# Changing an antibody Fv at its interface with SdhE

The starting design is an antibody Fv modelled against a largely helical surface of SdhE, an FAD assembly factor from Halomonadaceae. All structures and binding effects described here are computed predictions, not measurements.

Target sequence: MWELDLLLIPFLEHCFDHLDSEDQKAYRLLIEGEDQDLFAWLMRREQPEDPAFHRIVRLIQEHAENADNDPRRPV

Starting design: VH: QVQLVQSGAEVKKPGSSVKVSCKASGYTFGFDLVHWVRQAPGQGLEWMGIIIASNGGIYYNQRFKGRVTITADESTSTAYMELSSLRSEDTAVYYCARNDLFDVSEVYWGQGTLVTVSS VL: DIVMTQTPLSLSVTPGQPASISCRSSQSLVGLDDENYLHWYLQKPGQSPQLLIYKASNRASGVPDRFSGSGSGTDFTLKISRVEAEDVGVYYCMQSLEIPFTFGQGTKLEIK

This is the structural model for those sequences.
Amino acid sequence: MWELDLLLIPFLEHCFDHLDSEDQKAYRLLIEGEDQDLFAWLMRREQPEDPAFHRIVRLIQEHAENADNDPRRPV
Amino acid sequence: QVQLVQSGAEVKKPGSSVKVSCKASGYTFGFDLVHWVRQAPGQGLEWMGIIIASNGGIYYNQRFKGRVTITADESTSTAYMELSSLRSEDTAVYYCARNDLFDVSEVYWGQGTLVTVSS
Amino acid sequence: DIVMTQTPLSLSVTPGQPASISCRSSQSLVGLDDENYLHWYLQKPGQSPQLLIYKASNRASGVPDRFSGSGSGTDFTLKISRVEAEDVGVYYCMQSLEIPFTFGQGTKLEIK
Repeated sequence: MWELDLLLIPFLEHCFDHLDSEDQKAYRLLIEGEDQDLFAWLMRREQPEDPAFHRIVRLIQEHAENADNDPRRPV
Repeated sequence: QVQLVQSGAEVKKPGSSVKVSCKASGYTFGFDLVHWVRQAPGQGLEWMGIIIASNGGIYYNQRFKGRVTITADESTSTAYMELSSLRSEDTAVYYCARNDLFDVSEVYWGQGTLVTVSS
Repeated sequence: DIVMTQTPLSLSVTPGQPASISCRSSQSLVGLDDENYLHWYLQKPGQSPQLLIYKASNRASGVPDRFSGSGSGTDFTLKISRVEAEDVGVYYCMQSLEIPFTFGQGTKLEIK
């Protein structure tokens, strides 16, 4: 899915090597799972049931997120 | 209140390049997807590529064979599309469009930029 | 590339009458979430495109309820229950399932 690639590939290229070993392990386990589950979690349709994935999913989403740059947004 | 303002019309010679800008104001998406779409005179719409402005995730339409380069400057909320090795068939209106990755129900379009390629 | 085929390419409608536009894709537009990644745009004369319908059947914000979308898989329909003068323009279907994203050829709607 093009959506997954846009989230995962930049994270792998820019962030993965700087993660601690626990987060790196979580990433590897995450991408080995079912694409349907990964799509649902990363696209904010569902939360993972396994709390071991909560942090790594959030880190991937935060790498792509633009929300904290909004001092220019009108109120 | 969201506005996408594109750079002005350009007249170019074959073989040159053009760089069109697309500045957003009034709103920033959490996952800002920027698309580039063109429309030749009297013709339909052709998708050129997409970028996530914040992380640089990017896809191009391979039809342009590496002639298109899309970039983004998140600090200015501006995206750019550069088309190189221009040909007369590249004469078109170039649009930017923006939406959130998770919210496809709202898509904002720039006003369009006419690029004319003639000798 | 997914080919999108619209019919008719031109449509002339008396005000107040219904209109219907068909879009067919060369392969299924159903994604991993069982949604149809088919969208409808209207480009009014001299304007940028505007989103009408997303994911086959959902109206975008501000779109009148006389516009409706239906279909699944490879066959999709946009309907206007009562055409008004402001509906003049070119209608495009567009798929976002696979890159490159592709548009239909467009259907020009005119008032007669």

Numbering runs sequentially along each chain. Antibody residues are labelled heavy or light, and unlabelled residues belong to the target.

Target W2 sits between the chains, surrounded by heavy L33, I50 and Y59 and light I99 and F101, with a hydrogen bond to the backbone of light S96. Heavy CDR2 lies across target L6, P10, H63 and A64, while heavy CDR3 covers L7 and M43. Heavy CDR1 reaches target E65 and N66, and light CDR1 rests against F39.

## Heavy T28K/S54L

Heavy T28 in CDR1 only grazes target N66 and D70, while heavy S54 in CDR2 hydrogen-bonds to the A64 backbone. The variant is predicted to bind far more weakly than the start and has no reliable pose. Leucine cannot make serine's side-chain hydrogen bond and may crowd the site, although the two changes cannot be separated.

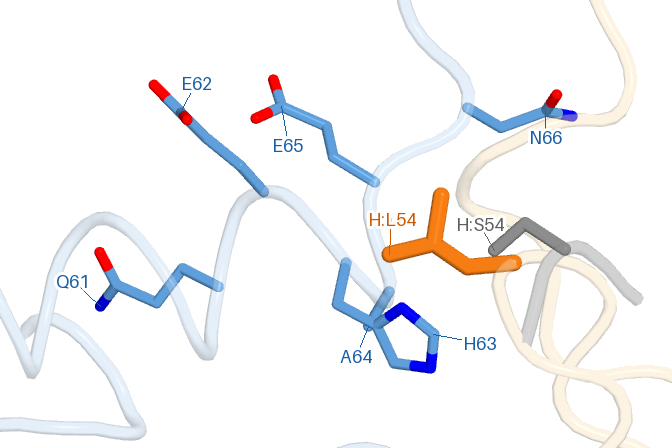
Heavy S54L is overlaid on the starting pose, with the old side chain gray, the new one orange and target residues Q61 to N66 blue. Here and below, any dashes link polar atoms that lie close in one sampled model; a bond that most other predictions lack is treated as absent in the text.

## Heavy I52L

Heavy I52 in CDR2 rests against target L6. Leucine is predicted to improve binding, and this variant becomes the current lead. The new side chain only brushes L6, L7 and A64, but hydrogen bonds appear between the heavy F29 backbone and N66, and between heavy E74 and the A67 backbone. Moving the side-chain branch may let neighbouring loops settle better.

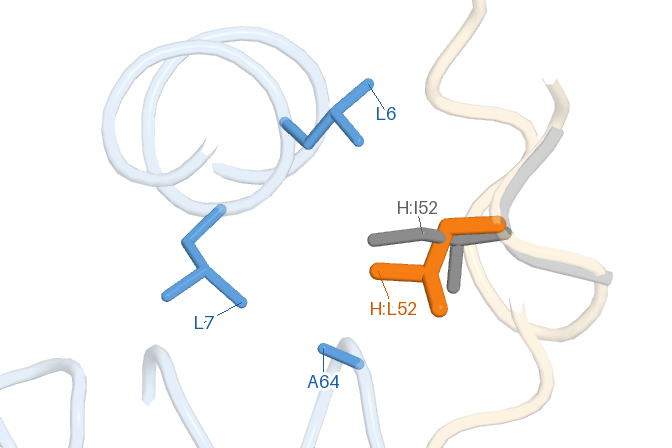
Heavy I52L is shown with target L6, L7 and A64.

## Heavy I58L

Heavy I58, also in CDR2, has marginal contact with target L6. The variant is about level by the score and is not kept. Leucine is just as peripheral, which probably explains the indifference, even though heavy E74 loses its packing against N66.

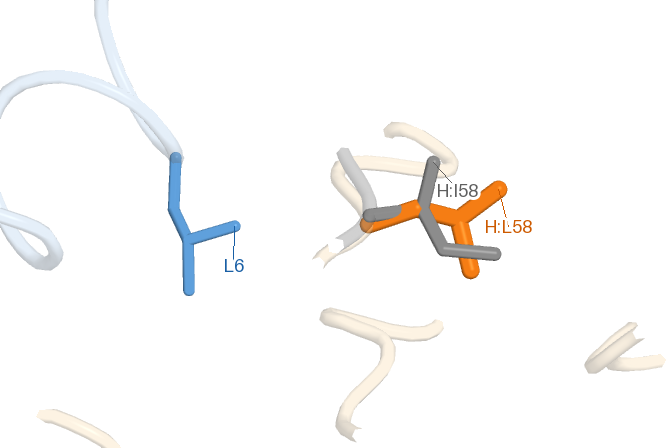
Heavy I58L is shown beside target L6.

## Heavy G57A

Heavy G57 in CDR2 lies just within reach of target L6 and P10. Alanine is predicted to impair binding, so glycine stays. The methyl group meets L6 and heavy S54 gains contact with N66, but heavy N55 loses H63. Even a small side chain may displace this loop or disfavor a conformation open to glycine.

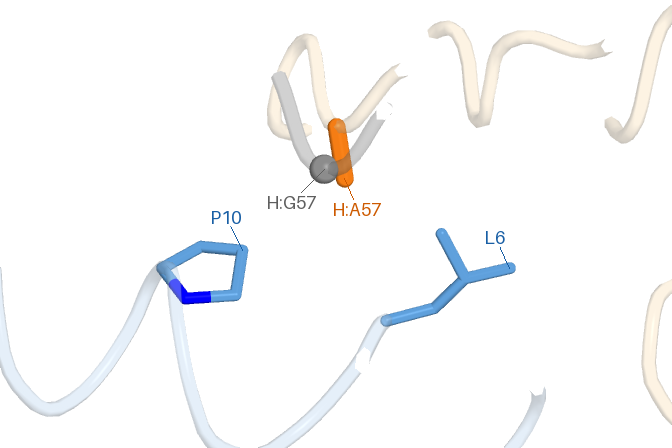
Heavy G57A is shown with target L6 and P10.

## Heavy L33V/light L97V

Heavy L33 in CDR1 packs against target W2, which light L97 in CDR3 only skims. The pair is predicted to bind more tightly, and both changes join the current lead.

Heavy V33 has no stable target contact, and light V97 still skims W2. Heavy T28 gains a hydrogen bond to N66, while heavy F102 leaves R44. Target R45 loses both its salt bridge with light D33 and its unfavorable proximity to light K55. A small repositioning could explain the gain, but neither change can be credited alone.

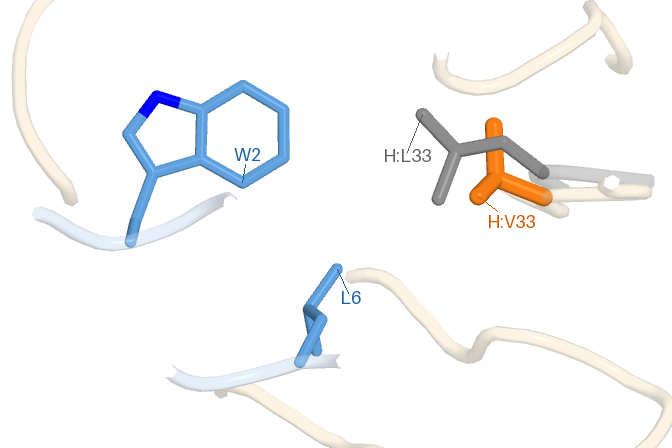
Heavy L33V is shown with target W2 and L6.

## Heavy L101Y

Heavy L101 in CDR3 nestles among target W2, E3, L7 and M43. Tyrosine is far inferior by the score and is dropped. The complex cannot be placed with confidence, plausibly because a rigid, polar-tipped ring does not fit this mostly hydrophobic space.

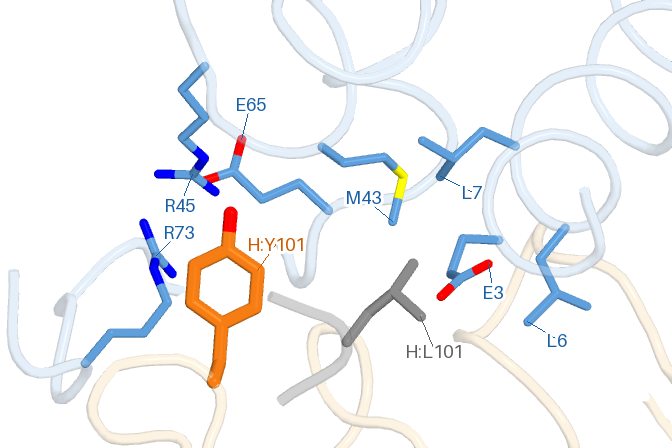
Heavy L101Y is overlaid on the lead's pose near target E3, L6, L7 and M43.

## Heavy G57L/F102V

Heavy G57 grazes target L6 and P10, while heavy F102 in CDR3 lies against L7, L42, M43 and R45. This variant is predicted to bind much more weakly, and the lead stands. There is no dependable pose to inspect. Crowding at heavy 57 would fit the alanine result, and valine may also be too short to replace the ring.

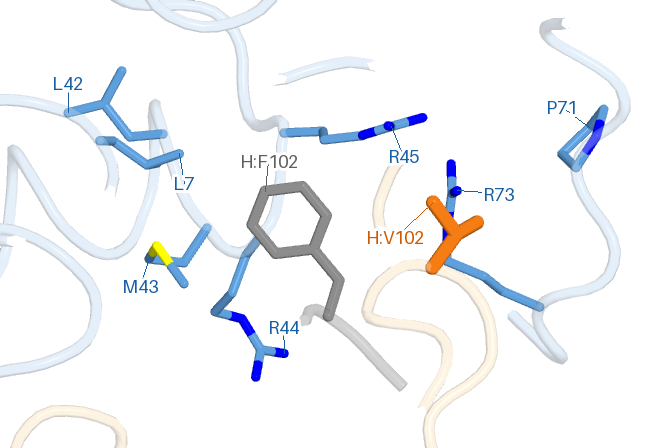
Heavy F102V is overlaid on the lead's pose near target L7 and L42 to R45.

## Light L32I

Light L32 in CDR1 covers target M1, D35, Q36 and F39. Predicted binding is essentially unchanged, so leucine is retained. Isoleucine reaches the same residues, suggesting that this patch accepts either branching pattern.

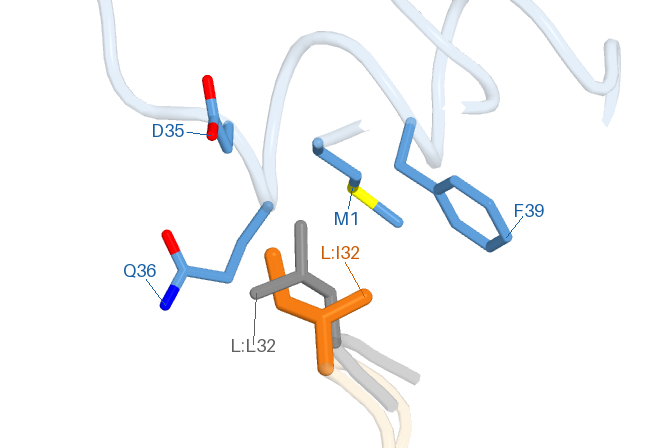
Light L32I is shown with target M1, D35, Q36 and F39.

## Heavy F29S

Heavy F29 in CDR1 makes only glancing contact with target N66. Serine is predicted to impair binding severely and is not kept. No reliable pose emerges, and the old contact does not explain so large a loss. A phenylalanine here commonly packs into the antibody's own fold, so it may support the loop.

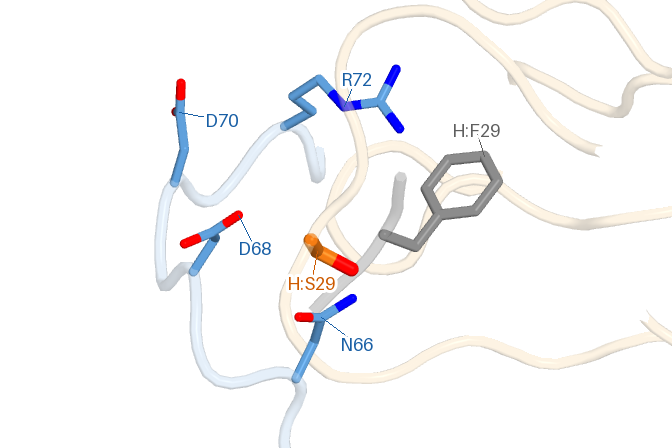
Heavy F29S is overlaid on the lead's pose near target N66, D68, D70 and R72.

## Heavy S54T

Heavy S54 hydrogen-bonds to the backbone of target A64. With threonine the variant is comparable by the score, and serine stays. The bond survives and packing against N66 is added, which suggests that the shared hydroxyl matters more than the extra methyl.

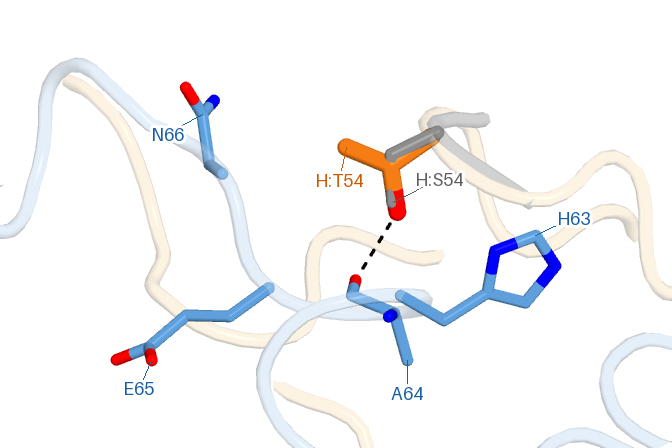
Heavy S54T is shown with target H63 to N66.

## Heavy G57A/F102Y

Heavy G57 sits at the edge of target L6 and P10, and heavy F102 contacts L7, L42, M43 and R45. The combination is predicted to bind more weakly and is set aside.

Alanine presses on L6 and P10, while tyrosine hydrogen-bonds to the L42 backbone and packs against M43 and R44. Target R45 again lies near light D33 and K55. Heavy T28 loses its bond to N66, and heavy N55 loses H63. Since heavy G57A was unfavorable alone, the tyrosine need not be responsible.

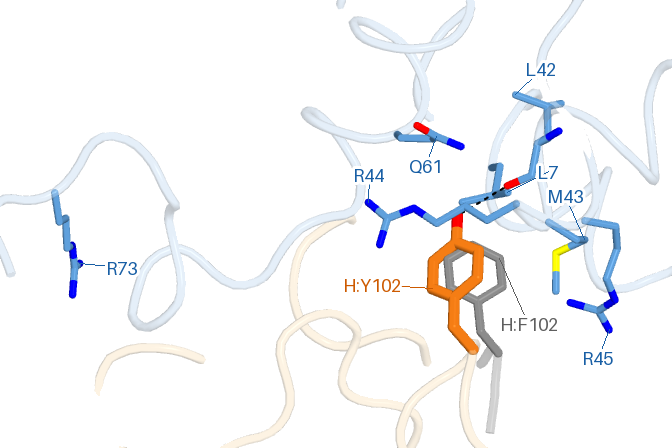
Heavy F102Y is shown with target L7 and L42 to R45.

## Light F101L

Light F101 in CDR3 helps enclose target W2. The change leaves predicted binding about the same and is not carried forward. Leucine still packs against W2, while heavy L101 trades contact with L7 for L6. A hydrophobic side chain seems sufficient here, even without a ring.

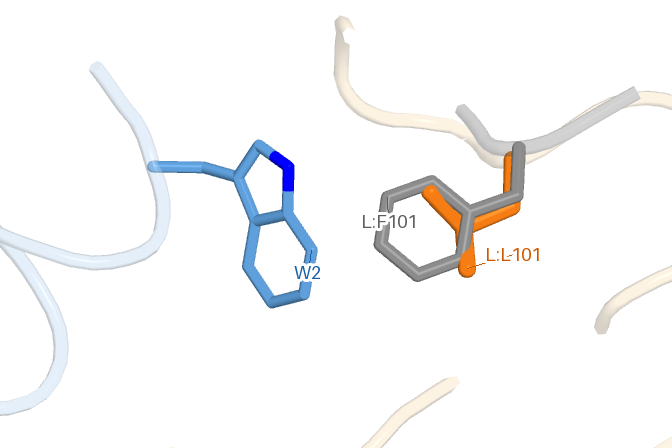
Light F101L is shown beside target W2.

## Heavy F31R/L101M

Heavy F31 in CDR1 touches target L7, R45, Q61, A64 and E65, and heavy L101 touches W2, E3, L7 and M43. By the score, the variant is far inferior to the current lead.

Arginine forms a salt bridge with E65 but also approaches the positive R44. Methionine contacts E3, L6, L7 and M43, without W2. The pose shifts, and heavy T28 and G30 lose their hydrogen bonds to N66. Charge repulsion and altered packing could both contribute.

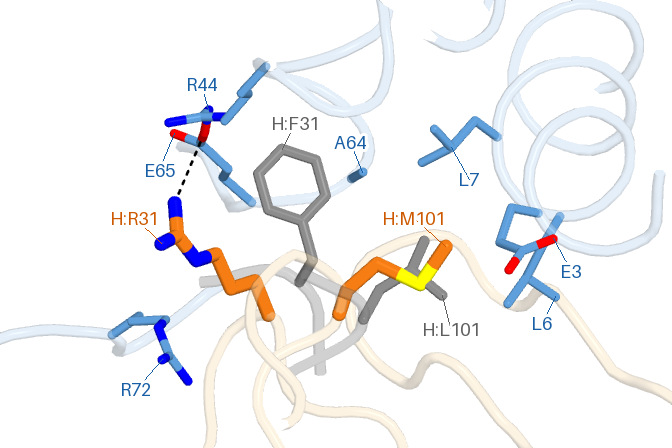
Heavy F31R/L101M is shown with target E3, L6, L7, R44 and E65.

## Heavy F31W/D103L

Heavy F31 spans target L7, R45, Q61, A64 and E65, whereas heavy D103 in CDR3 has no consistent partner on the target. Together the changes are predicted to impair binding, and neither is kept. Tryptophan retains Q61, A64 and E65 and gains L42, but loses L7 and R45. Leucine merely brushes R73, and the heavy T28 bond to N66 disappears. The larger ring may fit poorly, though removing the aspartate could also matter.

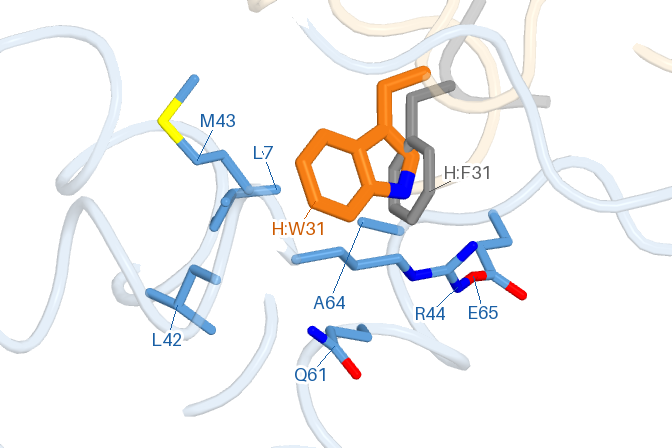
Heavy F31W is shown with target L7, L42, Q61, A64 and E65.

## Heavy G30E

Heavy G30 in CDR1 forms a backbone-to-backbone hydrogen bond with target N66. Glutamate is predicted to bind about equally well, so the lead is unchanged. The bond needs no particular side chain and persists. The new charge sits near E65 at little apparent cost, perhaps because solvent screens it.

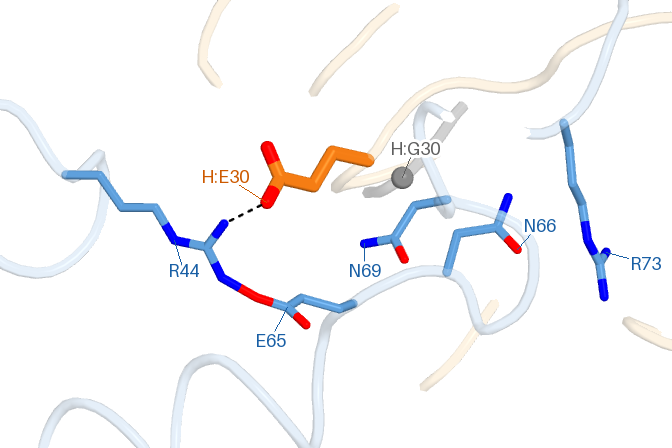
Heavy G30E is shown with target R44, E65 and N66.

## Heavy F31A

The heavy F31 ring lies against target L7, R45, Q61, A64 and E65. The alanine variant is predicted to bind more tightly and becomes the current lead.

Alanine scarcely reaches A64 and E65. However, heavy S54 now packs against E65 and hydrogen-bonds to its backbone, and heavy F102 regains R44. The heavy T28 bond to N66 and the light L32 contact with Q36 are lost. Removing the ring may let the target settle closer to heavy CDR2, consistent with the poorer results for both variants carrying a large replacement here.

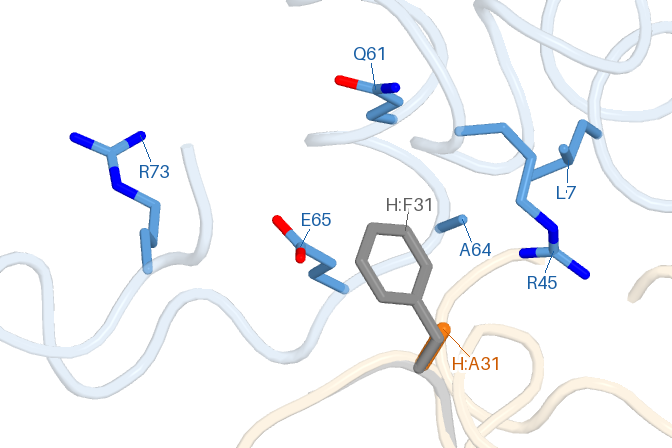
Heavy F31A is shown with target L7, R45, Q61, A64 and E65.

## Heavy F102S

Heavy F102 now rests on target L7, M43 and R44. Serine is predicted to impair binding greatly and is not adopted. No trustworthy pose results, probably because a small polar group cannot replace the ring's hydrophobic packing.

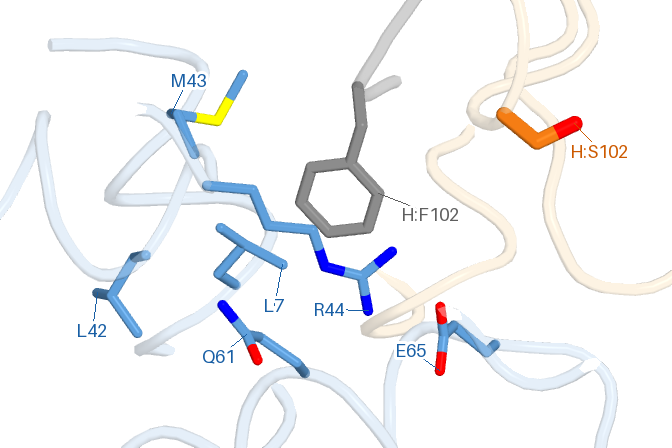
Heavy F102S is overlaid on the lead's pose near target L7, L42, M43 and R44.

## Heavy L52F

In the current lead, heavy L52 packs against target A64. Phenylalanine is far inferior by the score, so leucine stays. The variant's placement is uncertain, but with both isoleucine and leucine accommodated here, the ring is likely too bulky.

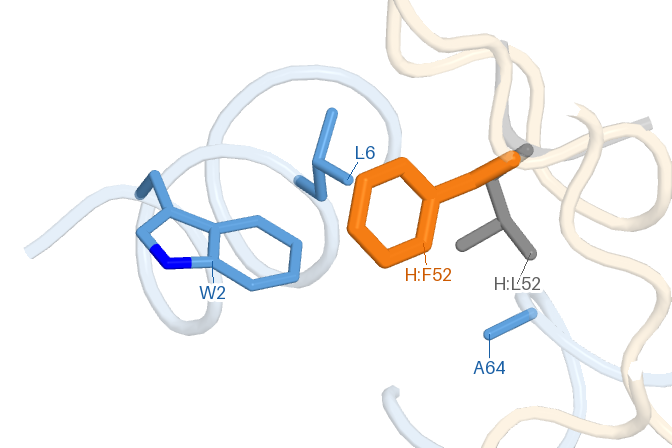
Heavy L52F is overlaid on the lead's pose near target W2, L6 and A64.

## The final design and what SdhE wants from a binder

The best design overall carries heavy F31A/L33V/I52L and light L97V. It is predicted to bind far more tightly than the start, with moderate confidence in the modelled interface.

Final design: VH: QVQLVQSGAEVKKPGSSVKVSCKASGYTFGADVVHWVRQAPGQGLEWMGIILASNGGIYYNQRFKGRVTITADESTSTAYMELSSLRSEDTAVYYCARNDLFDVSEVYWGQGTLVTVSS VL: DIVMTQTPLSLSVTPGQPASISCRSSQSLVGLDDENYLHWYLQKPGQSPQLLIYKASNRASGVPDRFSGSGSGTDFTLKISRVEAEDVGVYYCMQSVEIPFTFGQGTKLEIK

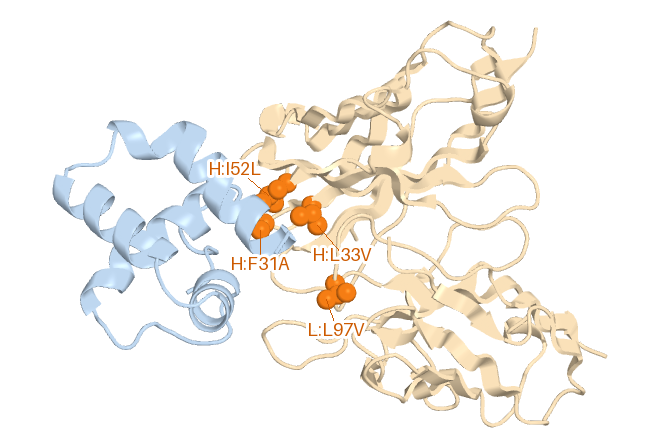
The final complex is shown with the target pale blue, the antibody pale orange and the side chains that differ from the start as orange spheres.

The predictions favor a hydrophobic enclosure for target W2, built from heavy I50, Y59 and L101 and light I99 and F101, plus a hydrogen bond from the light S96 backbone. Target L7 and M43 are well served by leucine at heavy 101 and an aromatic ring at heavy 102. The light chain looks more forgiving, accepting leucine at 101 and isoleucine at 32, beside target F39.

The favored polar contacts largely address the target's backbone: heavy N55 bonds to L6, and a small hydroxyl side chain at heavy 54 bonds to A64 and, in the final design, E65. Heavy Y27 and G30 hold target N66, heavy Y59 bonds to D5, and light D33 and Y37 engage R45, although light K55 remains close to that positive charge.

Elsewhere the predictions prefer modest size, with alanine at heavy 31, leucine at heavy 52 and glycine at heavy 57. The valines at heavy 33 and light 97 are supported only as a pair. The clearest changes to avoid are phenylalanine at heavy 52, tyrosine at heavy 101, and serine in place of heavy F102 or F29, even though the latter makes so little contact with the target.